The target is a DUF4326 domain-containing protein from Nocardia.

Target sequence: MPKRVQLTHDQSWNADDRTVIVAEPSRWANPFRAGAHPGATRAAVTDQFRDWLIYSDDAKAAATRAALPELRGMDLACWCAPGSPCHGDVLLALANDENEDRAAG

Starting nanobody (VHH), numbered sequentially along the chain: EVQLVESGGGLVQAGGSLRLSCAASGSTSNTLMMRWYRQAPGKQRELVASIIHDGDTYYVDSVKGRFTISRDNAENTLYLQMNSLKPEDTAVYYCWDLQVLDRGRGYWGQGTQVTVSS

Here is the predicted structure of the unmutated complex.
């Protein structure tokens, strides 16, 4: 079962793990920065990421959306604490959504 | 890919100071985190300190308050300032760089010897 994992300063890293880093400077990083202004809470920038990734005509959003199958089945690593809103949760849900694979009808 | 070259090691008396450098070259814009590790004779390599992309730092308890990790992004150089050195700090010190390429990949330097005499 793929899950979000927390990066830490002191944990071992093994390149052979089924884990993809989604924090800066990764291509999967959230372009909307928490704390950039008073309204940029973690929840707010996570919601902005979701809307951008799903609906935006931006070229980077389209490329990221098209690449989501690469994340299927992978654990996604970021600095966010467990239970805290995180763009990694958006990626996890969208990359592993079984309903996205069904044919209409 | 990155290449890492450590320098600044040497022989120093207990209570002394050394500053280690790790020059990084290649694709340094993909660095998530850099660390210093050390390995004393007959022991496993152990973490000393780390610094992440945004500048946040971490130290193991045995070096807190004595060692300072820092990074010069303009020069792509990692530093370890070691003060109040003790004989138990004697080890080969290694630089390590974690790249955020698909699945992440860590790169090692060759190491630099630090010897602290009593």

All structures described here, and all gains, losses and ties in binding, are computed estimates rather than measurements.

## Mutant 1: p.Leu32Phe and p.Ser50Ile

In the binder, Leu32 of CDR1 rests against target Leu7, Ile21 and Trp79, while Ser50 of CDR2 touches and hydrogen-bonds to target His9. All told, this mutant is predicted to bind far more weakly than the starting design, which remains the incumbent, our best design so far.

No reliable bound structure emerges, so we can only infer a reason. Phenylalanine may crowd the hydrophobic patch, and isoleucine has no hydroxyl to offer the histidine.

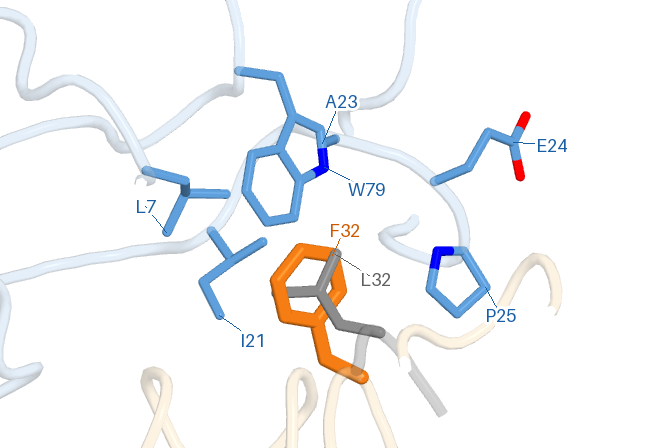
The p.Leu32Phe site near target Leu7, Ile21 and Trp79, with the old side chain gray, the new one orange and target residues blue. Only one of the repeated predictions is pictured each time, with dashes for its possible hydrogen bonds; the text goes by what most predictions agree on, which may be fewer bonds.

## Mutant 2: p.Thr31Ile and p.Ile52Leu

Binder Thr31 (CDR1) grazes target Pro25, and binder Ile52 (CDR2) lies against target His9 and Trp79. When you put both substitutions into the binder, predicted affinity falls sharply.

The mutant cannot be placed on the target with confidence. Leucine is the same size as isoleucine but branches differently, so shape may matter at 52, although the change at 31 could also be responsible.

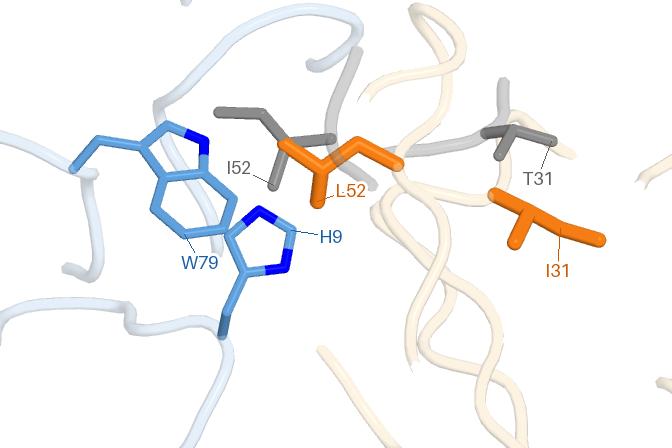
The p.Ile52Leu and p.Thr31Ile sites, with target His9 and Trp79.

## Mutant 3: p.Leu32Val and p.Val100Thr

Binder Leu32 contacts target Leu7, Ile21 and Trp79, and binder Val100 (CDR3) contacts target Ile21, Pro25 and Ser26. So here's the deal: this mutant is predicted to bind better. It becomes the incumbent, and both substitutions carry forward.

Val32 gives up target Leu7 but keeps Ile21 and Trp79, while Thr100 keeps all its predecessor's partners. A shorter side chain at 32 may seat more easily, and threonine adds a hydroxyl that may suit the neighborhood of target Ser26. We cannot separate the two effects.

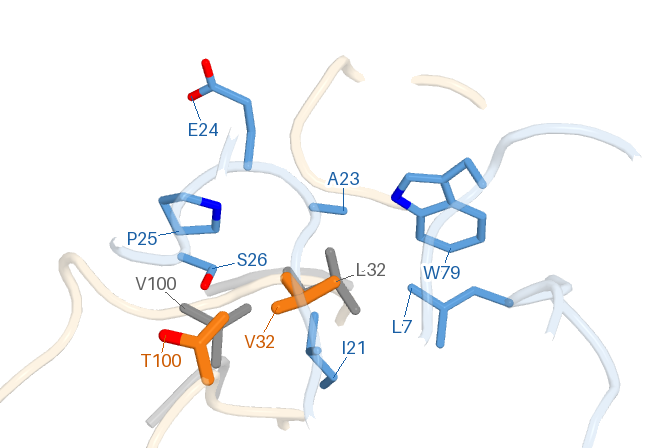
The p.Leu32Val and p.Val100Thr sites, with target Leu7, Ile21, Pro25, Ser26 and Trp79.

## Mutant 4: p.Ser29Asp and p.Asp56Asn

Binder Ser29 (CDR1) only brushes target Pro25, and binder Asp56 (CDR2) only brushes target His9. The expectation is that this pair leaves binding about unchanged, so the incumbent stays.

Both new side chains remain marginal, which probably explains why moving a negative charge matters little. Binder Ser50 gains a hydrogen bond to the backbone of target His9, without evident benefit.

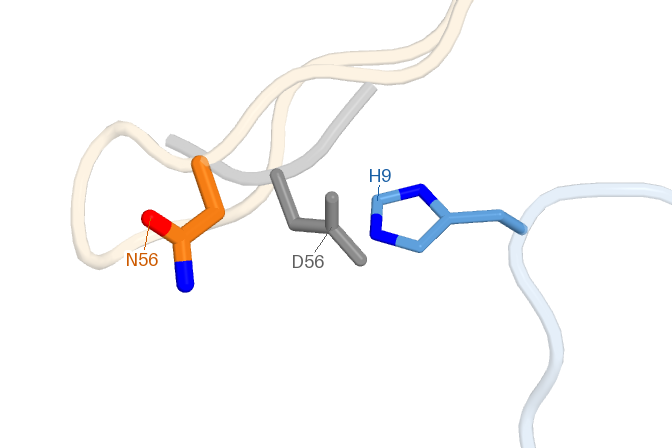
The p.Asp56Asn site beside target His9.

## Mutant 5: p.Leu98Gln and p.Thr100Gly

In the binder's CDR3, Leu98 covers target Trp13 and Ile21, and Thr100 meets target Ile21, Pro25 and Ser26. Our calculations indicate that these substitutions strongly disfavor complex formation.

The bound arrangement is uncertain. Plausibly, glutamine puts a polar amide on a hydrophobic surface, while glycine removes side-chain packing and loosens the loop.

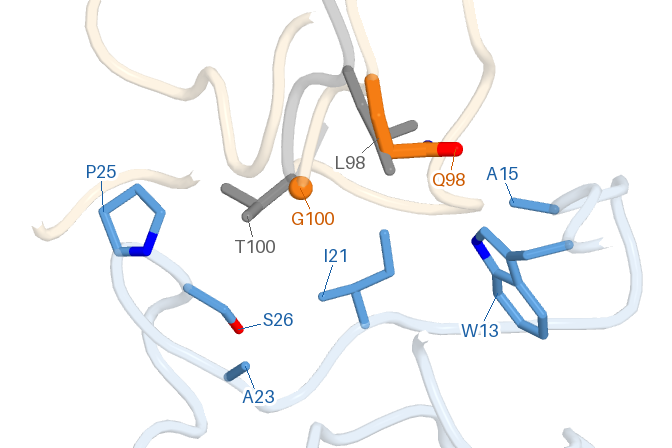
The p.Leu98Gln and p.Thr100Gly sites, with target Trp13, Ile21, Pro25 and Ser26.

## Mutant 6: p.Asp56Glu and p.Tyr58Ser

In the binder's CDR2, Asp56 skims target His9, and Tyr58 leans on target His9 and Asp10. All told, the mutant is modelled as binding more weakly than the incumbent.

Glu56 stays peripheral, and Ser58 reaches only His9. Binder Val32 loses target Trp79, and binder Ser50 trades its hydrogen bond with the His9 side chain for one with the backbone. Losing the broad ring at 58 is a likely cost.

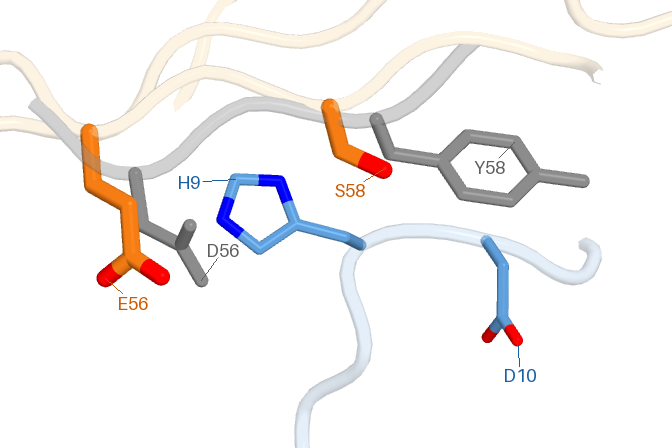
The p.Tyr58Ser and p.Asp56Glu sites, with target His9 and Asp10.

## Mutant 7: p.Arg35Phe and p.Gly104Arg

Binder Arg35 (CDR1) hydrogen-bonds to the backbone of target Thr8, His9 and Gln11. The backbone of binder Gly104 (CDR3) hydrogen-bonds to target Trp13. When you make these substitutions, computed affinity drops steeply.

There is no dependable model of this complex. Arginine can donate hydrogen bonds to several backbone carbonyls at once, which a phenyl ring cannot do. A large side chain at 104 may also distort CDR3.

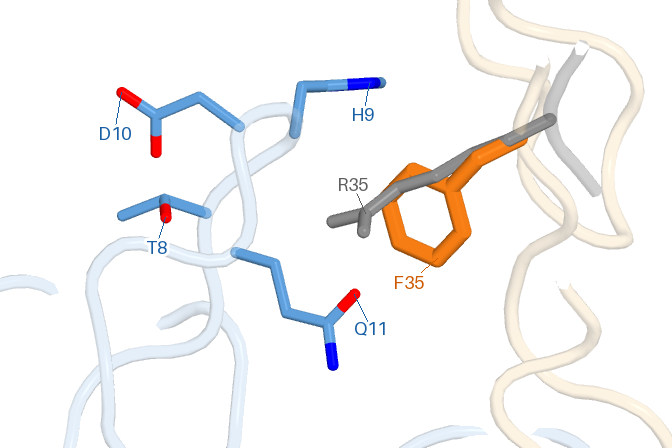
The p.Arg35Phe site, with target Thr8, His9, Asp10 and Gln11.

## Mutant 8: p.Asn30Lys and p.Arg35Pro

Binder Asn30 (CDR1) lightly touches target Pro25, while binder Arg35 holds the backbone of the target's His9 loop. Here the prediction is that the mutant binds far worse.

Again no bound position can be trusted. Proline cannot replace arginine's hydrogen bonds and may disturb the binder's own strand, making it the likelier cause.

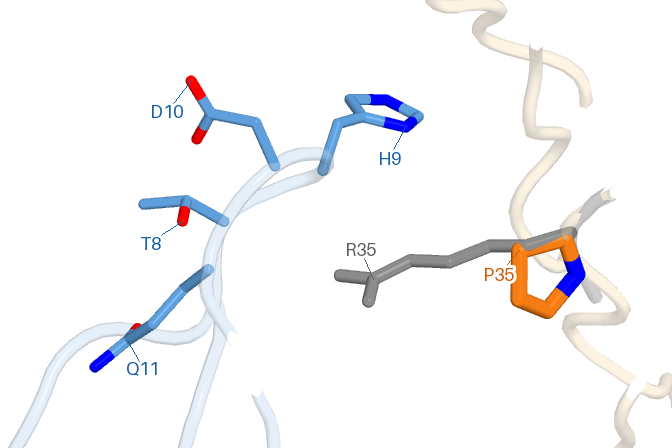
The p.Arg35Pro substitution laid onto the incumbent's pose, with target Thr8 through Gln11.

## Mutant 9: p.Val32Met and p.Asp102Glu

Binder Val32 sits against target Ile21 and Trp79, and binder Asp102 (CDR3) just reaches target Val20. The expectation is that these substitutions greatly weaken binding.

Met32 keeps both partners and adds target Leu7 and Pro25, while Glu102 makes no lasting contact. Notice that touching more residues need not help. Methionine may be too long or flexible here, but the contacts alone do not explain the loss.

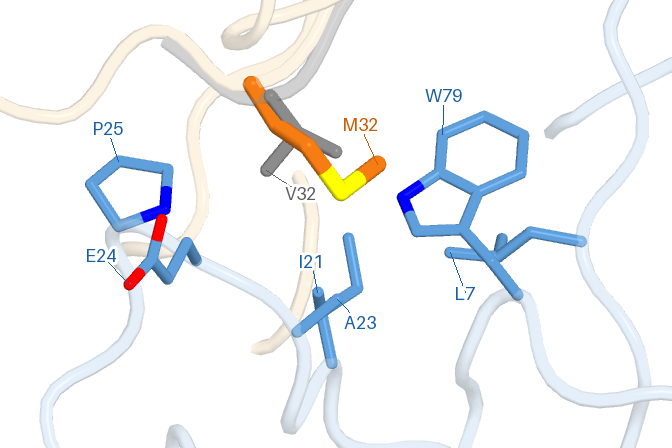
The p.Val32Met site, with target Leu7, Ile21, Pro25 and Trp79.

## Mutant 10: p.Ser29Phe and p.Leu98Met

Binder Ser29 lies at the rim by target Pro25, and binder Leu98 presses on target Trp13 and Ile21. Our calculations indicate that this pair makes complex formation much less favorable.

No convincing complex is found. Methionine is still hydrophobic, so position 98 may need leucine's particular shape. Alternatively, the bulky Phe29 may disrupt CDR1.

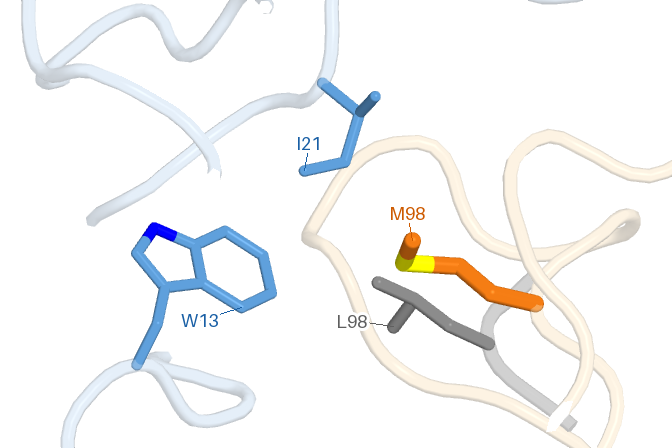
The p.Leu98Met site, with target Trp13 and Ile21.

## Mutant 11: p.Val32Leu and p.Arg35Met

Binder Val32 contacts target Ile21 and Trp79, and binder Arg35 bonds to the backbone of target Thr8, His9 and Gln11. All told, this mutant is predicted to bind much more weakly.

Leu32 regains target Leu7, and binder Met33 picks up target His9, but Met35 merely grazes His9 and Gln11. Binder Trp96 and Gly104 both lose their hold on target Trp13. The missing arginine hydrogen bonds are probably the main cost, with effects spreading to CDR3.

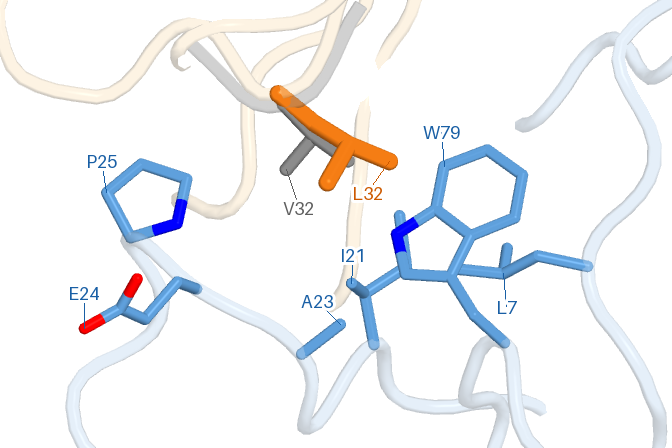
The p.Val32Leu site, with target Leu7, Ile21 and Trp79.

## Mutant 12: p.Val32Phe and p.Tyr58His

Binder Val32 faces target Ile21 and Trp79, while binder Tyr58 covers target His9 and Asp10. When you introduce this pair, modelled affinity falls a long way.

His58 keeps both partners, and Phe32 adds target Leu7. Binder Leu47 and Leu98 gain target Gln11 and Ala15, respectively. However, binder Met33 leaves target Trp79, binder Arg35 loses its bond to Gln11, and binder Ser50 no longer lies snugly against His9. This suggests that bulk at 32 shifts the whole interface.

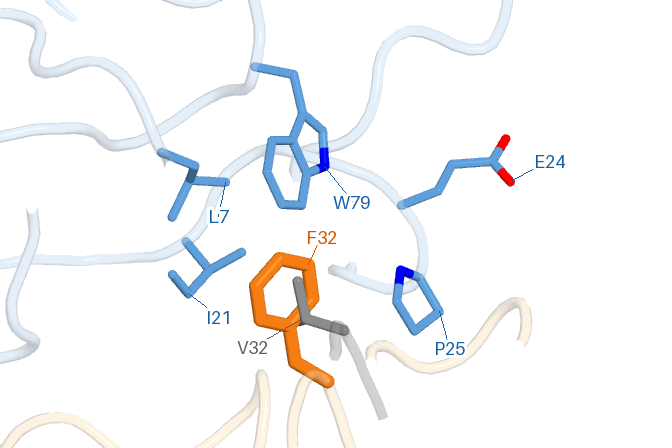
The p.Val32Phe site, with target Leu7, Ile21 and Trp79.

## Mutant 13: p.Arg35Tyr and p.Tyr58Gly

Both binder residues engage one target loop, Arg35 through its backbone and Tyr58 at His9 and Asp10. So here's the deal: predicted binding is far worse.

The mutant has no well-defined placement. Tyrosine is unlikely to reproduce arginine's bonding pattern, and glycine leaves no side chain at 58, so both grips on the loop probably suffer.

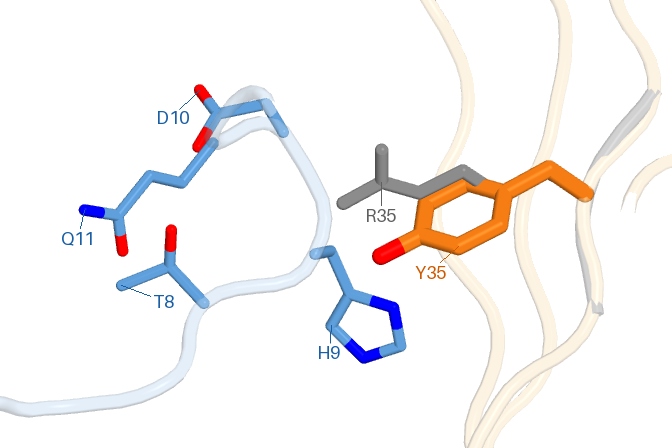
The p.Arg35Tyr substitution laid onto the incumbent's pose, with target Thr8 through Gln11.

## Mutant 14: p.Asn30Ser and p.Tyr58Gln

Binder Asn30 makes glancing contact with target Pro25, and binder Tyr58 rests on target His9 and Asp10. These substitutions are expected to weaken binding severely.

Ser30 remains marginal, Gln58 retains only His9, and binder Arg35 loses its bond to the backbone of target Thr8. A flexible amide may support this loop less well than a ring, though position 30 may contribute.

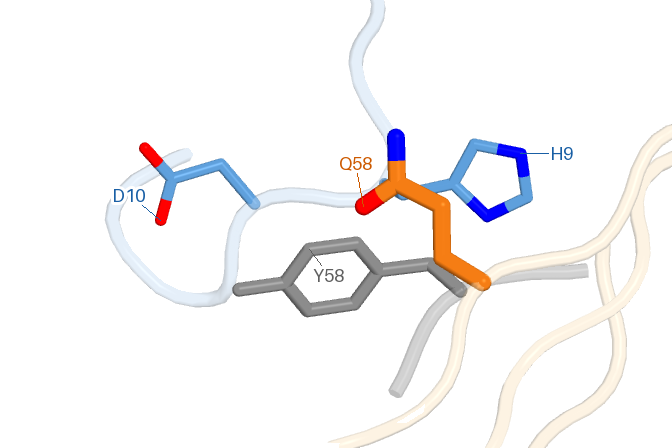
The p.Tyr58Gln site, with target His9 and Asp10.

## Mutant 15: p.Tyr58His and p.Arg103Ile

Binder Tyr58 contacts target His9 and Asp10. Binder Arg103 (CDR3) loosely brushes target Trp13, Ala15, Thr19, Val20 and Met74. Our calculations indicate that the pair favors complex formation, and this mutant becomes the incumbent.

Ile103 settles against target Arg18 and Thr19. Binder Gly104 gains a backbone-to-backbone hydrogen bond with Thr19, and binder Asp56 gains a hydrogen bond to target His9. The compact isoleucine may let CDR3 approach more closely, though neither substitution is tested alone.

His58 contacts only His9, just as serine and glutamine do at this position. Losing target Asp10 is therefore unlikely to explain mutants 6 and 14 by itself, and keeping an aromatic ring may matter more.

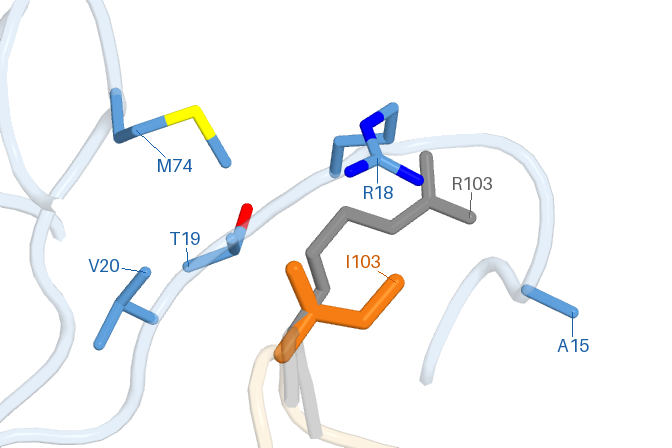
The p.Arg103Ile site, with target Ala15, Arg18, Thr19, Val20 and Met74.

## Mutant 16: p.Asp102Ser and p.Gly106Ser

In the new incumbent's CDR3, Asp102 grazes target Val20 and Gly106 grazes target Trp13. All told, the mutant is predicted to bind about as well, and the incumbent stays.

Both serines keep those faint contacts, with Ser106 also brushing target Ala15. Binder Ser50 exchanges packing against target His9 for a hydrogen bond to its backbone. Binder Ile103 loses its close fit with target Arg18 and Thr19, suggesting that this packing is dispensable or compensated.

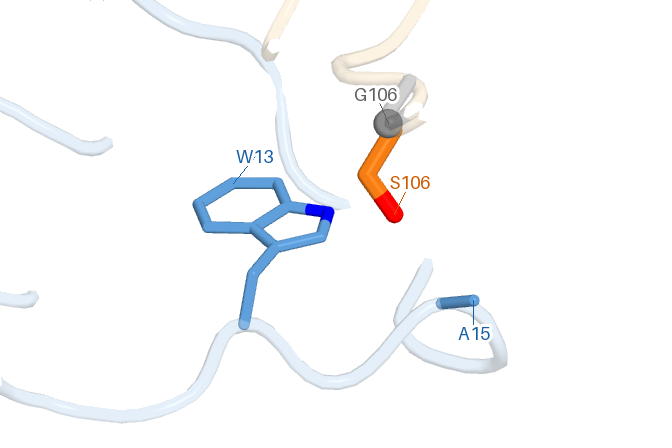
The p.Gly106Ser site, with target Trp13 and Ala15.

## The resulting design and the target's preferences

The best design is mutant 15, which carries p.Leu32Val, p.Tyr58His, p.Val100Thr and p.Arg103Ile. It is predicted to bind far better than the starting nanobody, and its interface is modelled with confidence.

Final sequence: EVQLVESGGGLVQAGGSLRLSCAASGSTSNTVMMRWYRQAPGKQRELVASIIHDGDTHYVDSVKGRFTISRDNAENTLYLQMNSLKPEDTAVYYCWDLQTLDIGRGYWGQGTQVTVSS

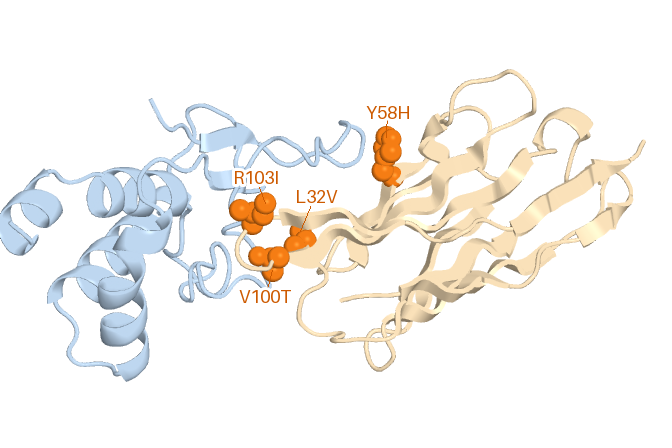
The whole final complex, with the target pale blue, the binder pale orange and side chains that differ from the start as orange spheres.

Because every mutant pairs two substitutions, single-position preferences are inferences. At the target's His9 loop, the predictions favor binder Arg35 for backbone hydrogen bonds, a small hydroxyl-bearing Ser50, and an aromatic ring at 58, either histidine or tyrosine. Binder Leu47 and Asp56 add support.

Against target Trp13, Ile21 and Trp79, they favor closely fitted hydrophobic side chains: the binder's small Val32, with Ile52 and Leu98. Binder Met33 and Trp96 also contact this surface, and binder His53 meets target Glu24 and Pro25, although these three are never varied. In CDR3, the favored combination is compact, branched Thr100 and Ile103 with Gly104, whose backbone bonds to target Trp13 and Thr19.

The predictions argue against replacing Arg35, enlarging position 32, removing the ring at 58, reshaping 52 or 98, or stripping the side chain from 100. Modest polar changes at binder positions 29, 56, 102 and 106 can be tolerated, but bring no clear predicted gain.